Interviewer: The target is a plasmid stabilization protein from Alphaproteobacteria: MKTVEIKQRAMDDLREISDYIARDDPSQAESYIAELLKRIAWVGDNPLLYRVRLRWKYDLRIAHHGRYQIVYRADDVSVVILRVAHSSRDLNALLEEIE

The starting binder is an antibody Fv: VH: QVQLQQSGAELVKPGASVKLSCKASGYTFAGYEMYWVKQRPGQGLEWIGEIWPYDGETNFNEKFKSKATLTVDKSSSTAYMQLSSLTSEDSAVYYCTRQGIKHYWGQGTLVTVSA VL: DIQMTQSPASLSVSVGETVTITCRASENINKLLAWYQQKQGKSPQLLVYAASKLADGVPSRFSGSGSGTQYSLKINSLQSEDFGSYYCQHSNENTVTFGGGTKLEIK

In silico complex, binder last:
Amino acid sequence: MKTVEIKQRAMDDLREISDYIARDDPSQAESYIAELLKRIAWVGDNPLLYRVRLRWKYDLRIAHHGRYQIVYRADDVSVVILRVAHSSRDLNALLEEIE
Amino acid sequence: QVQLQQSGAELVKPGASVKLSCKASGYTFAGYEMYWVKQRPGQGLEWIGEIWPYDGETNFNEKFKSKATLTVDKSSSTAYMQLSSLTSEDSAVYYCTRQGIKHYWGQGTLVTVSA
Amino acid sequence: DIQMTQSPASLSVSVGETVTITCRASENINKLLAWYQQKQGKSPQLLVYAASKLADGVPSRFSGSGSGTQYSLKINSLQSEDFGSYYCQHSNENTVTFGGGTKLEIK
């Protein structure tokens, strides 16, 4: 099992998603974030299951959970979660903000 | 150093089949899709299809779905393409390519179909 | 399926001139577009990825631009080694599509 790292920007993304949902339904926000975190853990256990979809500074892979996309990279020792975003978002624009 | 080494040129008769190989080295074979591309003499590039070596799942350009069969042997890090029922329209250079932030292409395999 | 229309099909220009090659997609491809150069008898070589990012080792006289359905490759101050064929490529999770190509000939 590889080490899973969630970058600060992805943590901020999760918080923004939680805040957005909580405006209407706080308990749904909590449960949905738990679902996203479960999916992230599953990605850590299955890092090569998702194909390379974007070519940026890294070979980026995308896992889906509902209408949200989990953008990550994997190497021999780790899985790094870079962004979590609604599928309607322009991924290239999101990735330009990553250092 | 990543390398994609393709099998040698083929001269075949109409109606026959041919199996082309592409041996990969220098990267984790199972972690990247392998693509196959056709180029007829003096013409452009045409995507044939792809294979995901992790589980062998394939995806094809509809034009080639009945023409090409893609397989892999993970133990030898080798991808294969079989072309069936050959006609003169199948005479081309065939490339394997692994794409990512860096792109790697095989040297190409010339297939000549002649009566 | 997504159609990629590349123009012009061929172009004859002099060293030192500026060249623009265009590629139009049949629908929004969200900058998922690459440009390749292919010299006679050689495998294609990547020039540009993500519509505007130069691949390693590519001279700065090459630049890519565009969004939505329209994309361009520009070559400033053309050099003699730039002749050959150029292709745009779009790929998504289901398909890979090449443009028809542009043959660049030096006058």
């Amino acid at each position: 099992m590889k080490t899973v790292e969630i970058k600060q920007r992805a943590m901020d993304d999760l918080r923004e998603i939680s805040d957005y949902i909580a405006r209407d339904d706080p308990s749904q926000a909590e449960s949905y974030i738990a679902e996203l975190l479960k999916r992230i853990a599953w990605v850590g256990d299955n890092p090569l299951l998702y194909r390379v979809r974007l070519r940026w500074k890294y070979d980026l892979r995308i896992a889906h959970h509902g209408r949200y996309q989990i953008v990550y990279r994997a190497d021999d020792v780790s899985v790094v979660i870079l962004r979590v975003a609604h599928s309607s978002r322009d991924l290239n624009a999101l990735l330009e903000e990553i250092e | 150093q990543v390398q994609l080494q393709q099998s040698g040129a083929e001269l075949v008769k109409p109606g026959a089949s041919v199996k082309l190989s592409c041996k990969a080295s220098g990267y984790t074979f199972a972690g990247y899709e392998m693509y196959w591309v056709k180029q007829r003499p003096g013409q452009g590039l045409e995507w044939i299809g792809e294979i995901w070596p992790y589980d062998g799942e394939t995806n094809f350009n509809e034009k080639f779905k009945s023409k090409a069969t893609l397989t892999v042997d993970k133990s030898s890090s080798t991808a294969y393409m079989q072309l069936s029922s050959l006609t003169s329209e199948d005479s081309a250079v065939y490339y394997c390519t692994r794409q990512g932030i860096k792109h790697y292409w095989g040297q190409g395999t010339l297939v000549t179909v002649s009566a | 399926d997504i159609q990629m229309t590349q123009s012009p099909a061929s172009l004859s220009v002099s060293v030192g001139e500026t060249v623009t090659i265009t590629c139009r997609a049949s629908e929004n491809i969200n900058k998922l577009l690459a440009w390749y150069q292919q010299k006679q008898g050689k495998s294609p070589q990547l020039l540009v990825y993500a519509a505007s990012k130069l691949a390693d080792g590519v001279p700065s006289r090459f630049s890519g631009s565009g969004s939505g359905t329209q994309y361009s490759l520009k070559i400033n101050s053309l050099q003699s080694e730039d002749f050959g064929s150029y292709y745009c490529q779009h790929s998504n999770e289901n398909t890979v599509t090449f443009g028809g190509g542009t043959k660049l000939e030096i006058k």

Where do they meet?

Designer: Mainly along the target's loops and strands from Leu48 to Arg61, a stretch rich in arginines, with a helix around Asn92 to Glu96 nearby. Binder residues carry HC or LC, for heavy or light chain, and unlabelled residues are the target's. Numbering is sequential along each chain. All structures and outcomes here are computed, not measured.

At the start, HC Glu33, HC Glu50 and HC Glu57 form salt bridges with Arg51, while HC Trp52 lies against it. HC Ile101, LC Ala50 and LC Lys53 gather around Trp56.

Interviewer: How would HC E33Q change the binder's engagement with the target?

Designer: It is predicted to weaken engagement greatly. HC Glu33, in CDR-H1, pairs with both Arg51 and Arg53. Glutamine has a similar shape but no charge, and the mutant finds no reliable binding position, possibly because those salt bridges anchor this design. The start remains our template, the best design so far.

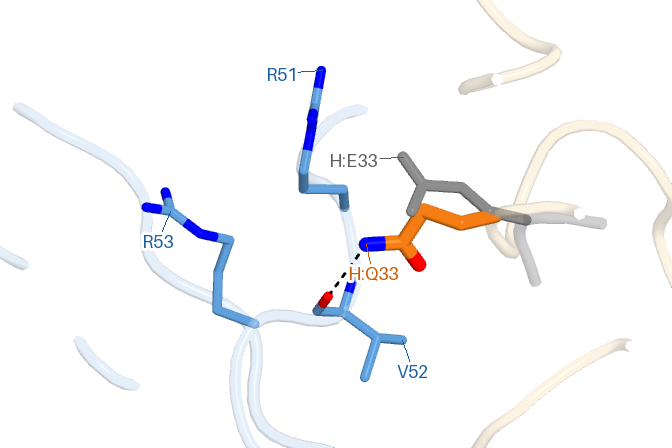
HC E33Q is shown near Arg51, Val52 and Arg53, with the old side chain gray, the new one orange and target residues blue. Each close-up shows one of several predicted models, with close polar atoms joined by dashes; only those that persist from model to model count as bonds in the text.

Interviewer: Does binding get worse or better with HC E33Q + HC Q99L + LC N30Y?

Designer: Better, the prediction says, and this becomes the template. HC Gln33 trades its salt bridges for contact with Val52 and a hydrogen bond to that residue's backbone. LC Tyr30 rests on Asn92, which the asparagine only grazes, while HC Leu99, like the glutamine before it, hardly reaches Arg55. Elsewhere, HC Tyr35 gains a hydrogen bond to Arg55 and LC Leu32 meets Leu95, but HC Tyr32 leaves Val52 and Asp59. The companion edits apparently make glutamine workable, though their contributions cannot be separated.

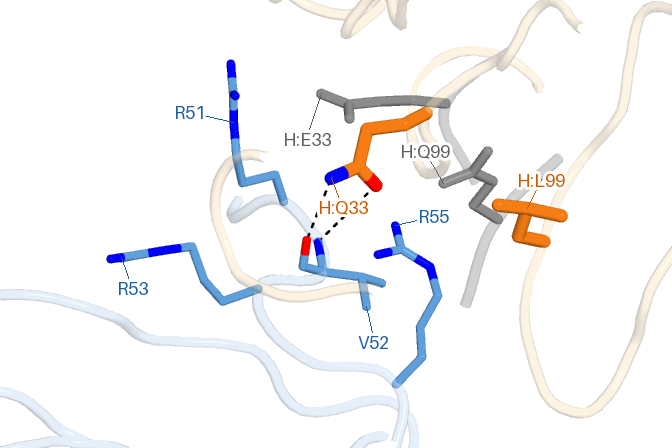
HC E33Q + HC Q99L are shown with Arg51, Val52, Arg53 and Arg55.

Interviewer: How does HC I101Y fare against the template?

Designer: It is predicted to fare better, and it is carried forward. In CDR-H3, the isoleucine touches Lys57 and Tyr58, whereas tyrosine lies against Tyr58 and Asp59. A broad ring with a polar tip may suit this partly aromatic, partly charged surface.

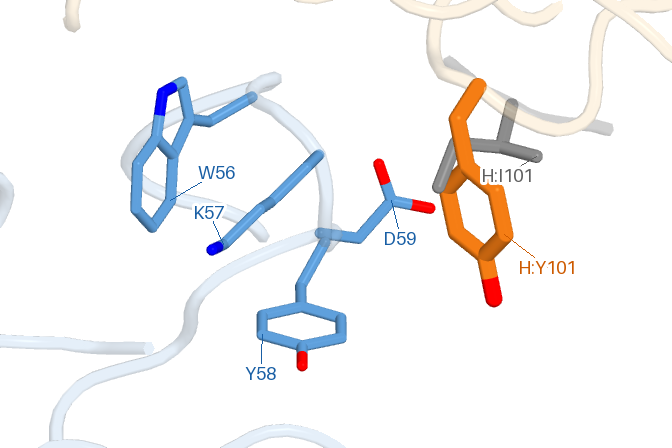
HC I101Y is shown with Trp56, Lys57, Tyr58 and Asp59.

Interviewer: Is the HC K102R mutant a stronger or weaker binder?

Designer: Neither, it is modelled about on par, so the template stays. The lysine has no lasting target contact, and arginine merely brushes Asp76, probably too little to matter. The HC Glu57 salt bridge to Arg51 disappears without evident cost.

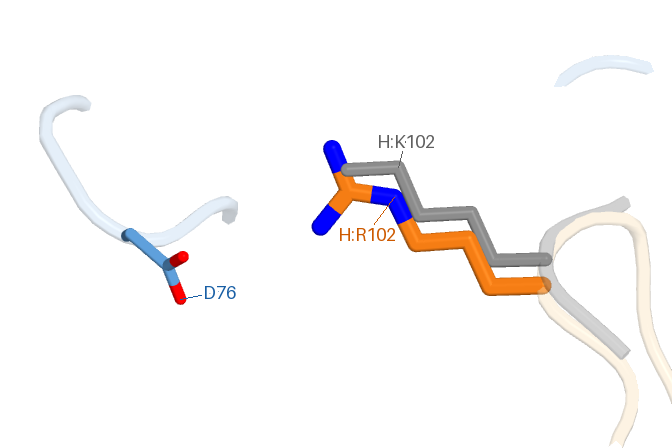
HC K102R is shown with Asp76.

Interviewer: Is HC Q33W affinity-enhancing, affinity-reducing or affinity-neutral?

Designer: Strongly affinity-reducing, by prediction. Tryptophan keeps both interactions with Val52 and adds contact with Arg51, so the local contacts do not explain the drop. Farther off, LC Leu32 loses Leu95 and LC Lys53 loses Lys57, suggesting that the bulky ring shifts how the antibody sits.

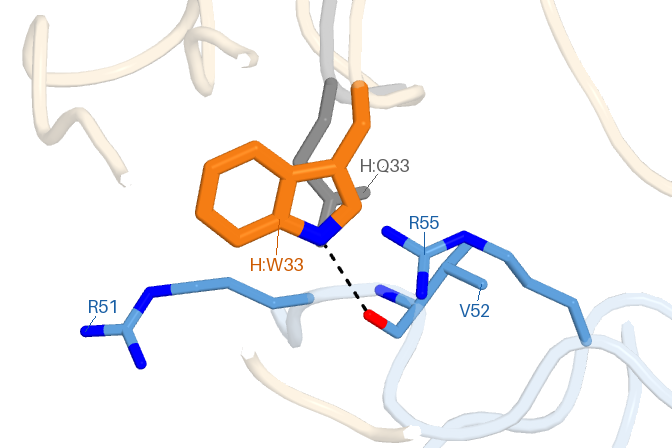
HC Q33W is shown with Arg51, Val52 and Arg55.

Interviewer: With HC A30M + LC Y30R, is binding increased, decreased or unchanged?

Designer: Predicted binding is decreased. HC Met30 only skims Leu48, as alanine does. LC Arg30 still meets Asn92 and adds salt bridges to Asp90 and Glu96, while HC Glu57 loses its bridge to Arg51. Exposed charge pairs often barely repay the cost of shedding water, which may apply here, but neither edit is tested alone.

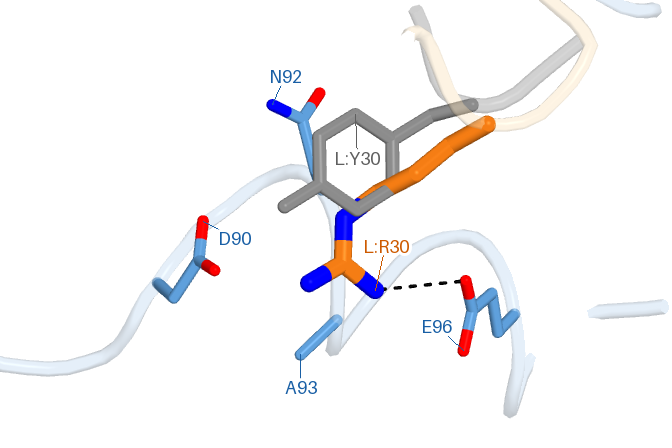
LC Y30R is shown with Asp90, Asn92, Ala93 and Glu96.

Interviewer: How would HC T28P + HC G100L + LC S91N change engagement?

Designer: They are expected to weaken it sharply. HC Pro28 keeps the threonine's contact with Leu48. HC Leu100 presses against Val52, Arg55 and Asp59, where glycine makes little contact, and LC Asn91 touches Arg55 without the serine's hydrogen bond. CDR-H3 gains backbone hydrogen bonds, yet LC Leu32 and LC Lys53 again lose Leu95 and Lys57. Crowding by the new leucine is one possible cause.

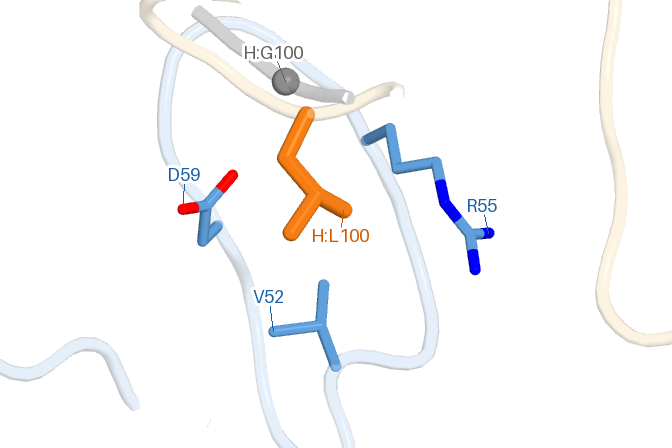
HC G100L is shown with Val52, Arg55 and Asp59.

Interviewer: Does binding get worse or better with HC Q33M + HC G100D?

Designer: Much worse, by prediction, with no dependable arrangement from which to read contacts. Methionine lacks the glutamine's polar amide, and aspartate would bring a negative charge near Asp59. Either could be responsible.

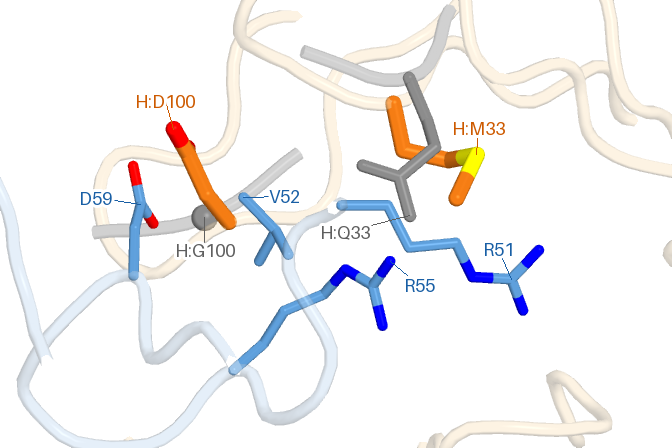
HC Q33M + HC G100D are shown with Arg51, Val52, Arg55 and Asp59.

Interviewer: How does HC Y35D fare compared with the template?

Designer: It fares better in the prediction and becomes the new template. The tyrosine's hydrogen bond to Arg55 gives way to a salt bridge. HC Glu50 now pairs with Arg55 too, and HC Leu99 settles against it, while LC Ser91 and LC Asn92 lose their hydrogen bonds to it. The smaller side chain may let the arginine nestle into the heavy chain. HC Glu57 again releases Arg51.

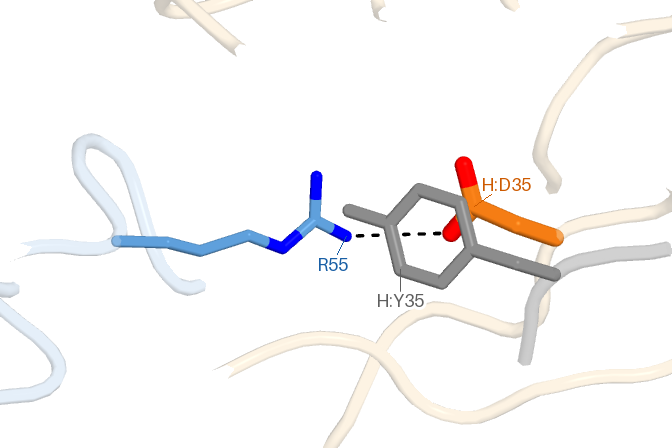
HC Y35D is shown with Arg55.

Interviewer: Is HC G31Y + HC G100A + LC L32D a stronger or weaker binder?

Designer: Far weaker, as computed, and no convincing complex emerges. In the template, the HC Gly31 backbone hydrogen-bonds to Arg61, HC Gly100 lies near Arg55 and Asp59, and LC Leu32 rests on Trp56 and Leu95. Replacing glycines may strain the loops, and aspartate seems a poor partner for that hydrophobic pair.

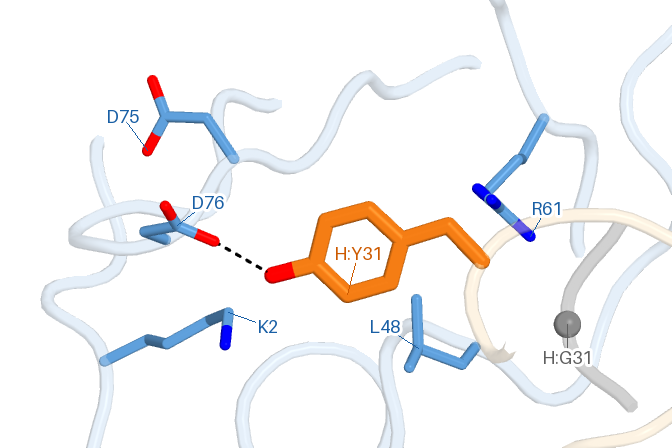
HC G31Y is shown with Lys2, Leu48, Arg61, Asp75 and Asp76.

Interviewer: How would you categorise the effect of HC G31Y alone on affinity?

Designer: As strongly affinity-reducing in the prediction. The backbone bond to Arg61 survives, and the ring reaches Leu48 while HC Thr28 loses it. That exchange hardly explains so large a fall. Perhaps CDR-H1 needs a backbone shape that glycine adopts more easily.

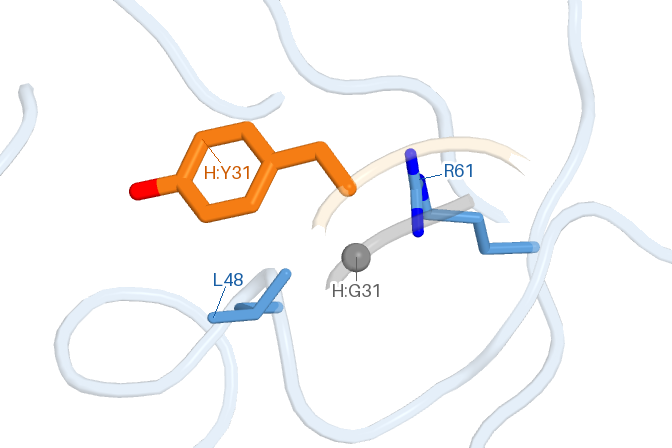
HC G31Y is shown with Leu48 and Arg61.

Interviewer: Does HC Q33E leave binding increased, decreased or unchanged?

Designer: Decreased, as modelled. Restoring glutamate recovers a salt bridge to Arg51, though not to Arg53, and gives up both interactions with Val52. The preference is thus the reverse of that in the starting design. With the present neighbours, holding Val52 seems worth more than the charge.

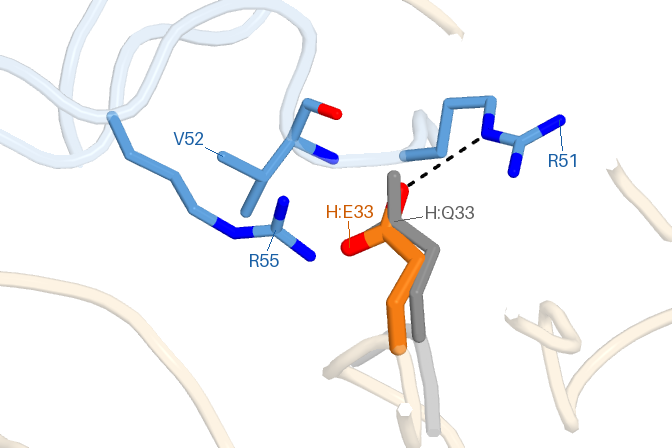
HC Q33E is shown with Arg51, Val52 and Arg55.

Interviewer: How would HC D35T change engagement?

Designer: It leaves predicted engagement about unchanged, so aspartate stays. Threonine scarcely reaches Arg55 and cannot form the salt bridge. This suggests that the earlier gain owes more to removing the bulky tyrosine than to adding a charge.

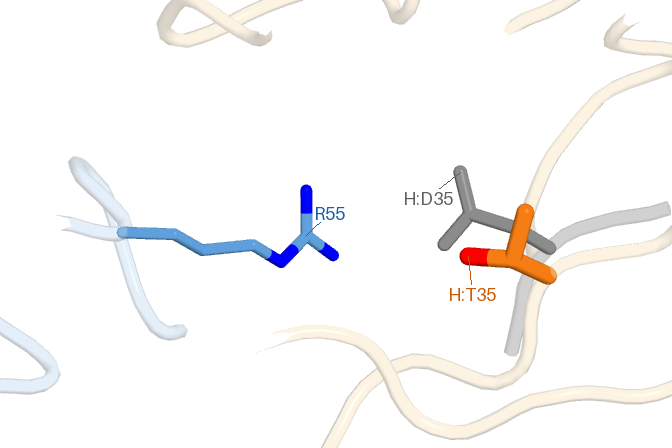
HC D35T is shown with Arg55.

Interviewer: Does binding get worse or better with HC N59S + LC L32E + LC S91R?

Designer: Far worse is the prediction. HC Ser59 loses only a faint contact with Arg51. LC Glu32 abandons Trp56 and Leu95, and LC Arg91 puts a positive charge against Arg55, which parts from HC Asp35 and HC Leu99. Repulsion and lost hydrophobic contact are both plausible causes.

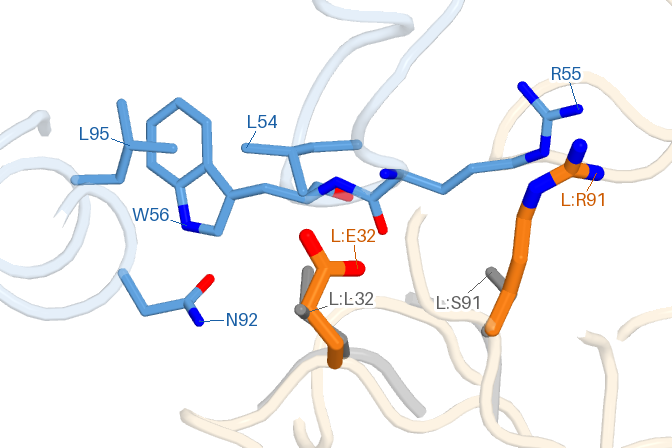
LC L32E + LC S91R are shown with Leu54, Arg55, Trp56, Asn92 and Leu95.

Interviewer: How does HC W52F + HC Y54M fare against the template?

Designer: It is predicted to fare better, and both edits are kept. In CDR-H2, HC Phe52 retains the tryptophan's contacts with Tyr50 and Arg51 and adds Leu49. HC Met54 sits on Leu49, as the tyrosine does. Slimmer hydrophobic side chains may fit this loop more closely, though the gain belongs to the pair.

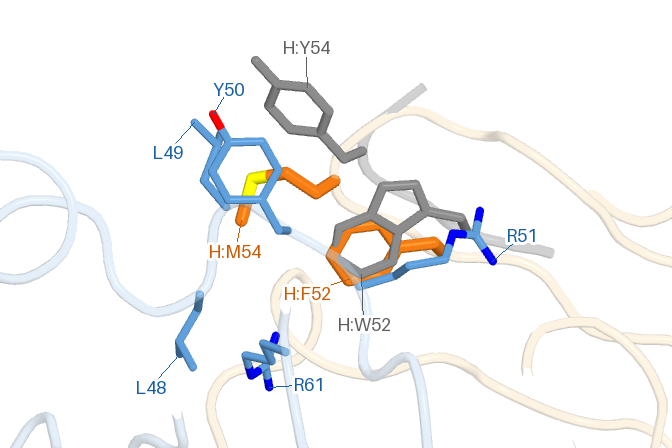
HC W52F + HC Y54M are shown with Leu48, Leu49, Tyr50, Arg51 and Arg61.

Interviewer: Which design comes out best overall?

Designer: That last mutant, which is predicted to bind far better than the start, with a confidently modelled interface. It carries HC E33Q + HC Y35D + HC W52F + HC Y54M + HC Q99L + HC I101Y + LC N30Y.

Its sequence is: VH: QVQLQQSGAELVKPGASVKLSCKASGYTFAGYQMDWVKQRPGQGLEWIGEIFPMDGETNFNEKFKSKATLTVDKSSSTAYMQLSSLTSEDSAVYYCTRLGYKHYWGQGTLVTVSA VL: DIQMTQSPASLSVSVGETVTITCRASENIYKLLAWYQQKQGKSPQLLVYAASKLADGVPSRFSGSGSGTQYSLKINSLQSEDFGSYYCQHSNENTVTFGGGTKLEIK

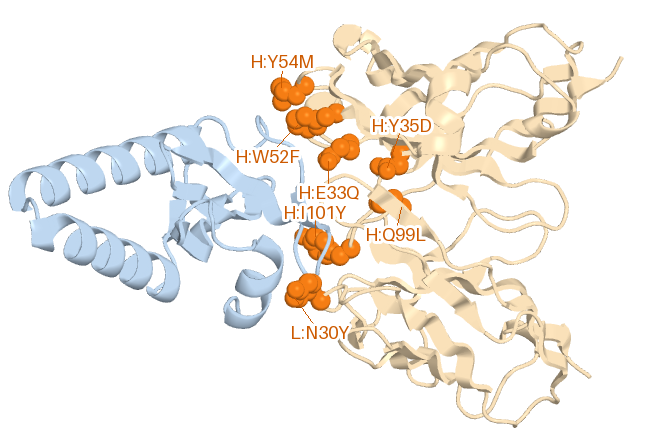
The whole final complex is shown with the target pale blue, the binder pale orange and side chains that differ from the start as orange spheres.

Interviewer: What does this target want from a binder?

Designer: The predictions favor acidic partners for its arginines, with hydrophobic contacts on either side. HC Glu50 pairs with Arg51 and Arg55, and LC Glu93 with Arg53. HC Phe52 and HC Met54 cover Leu49, HC Tyr101 meets Tyr58 and Asp59, LC Leu32 spans Trp56 and Leu95, and LC Tyr30 rests on Asn92. In this setting they favor glutamine at HC position 33, bonded to the Val52 backbone, and a small polar residue, aspartate or threonine, at HC position 35.

They disfavor large rings at HC positions 31 and 33. On the less certain evidence of combined edits, they also argue against replacing HC Gly100, making LC Leu32 acidic or placing a positive charge beside Arg55. Even on this highly charged surface, they favor a good fit over extra salt bridges.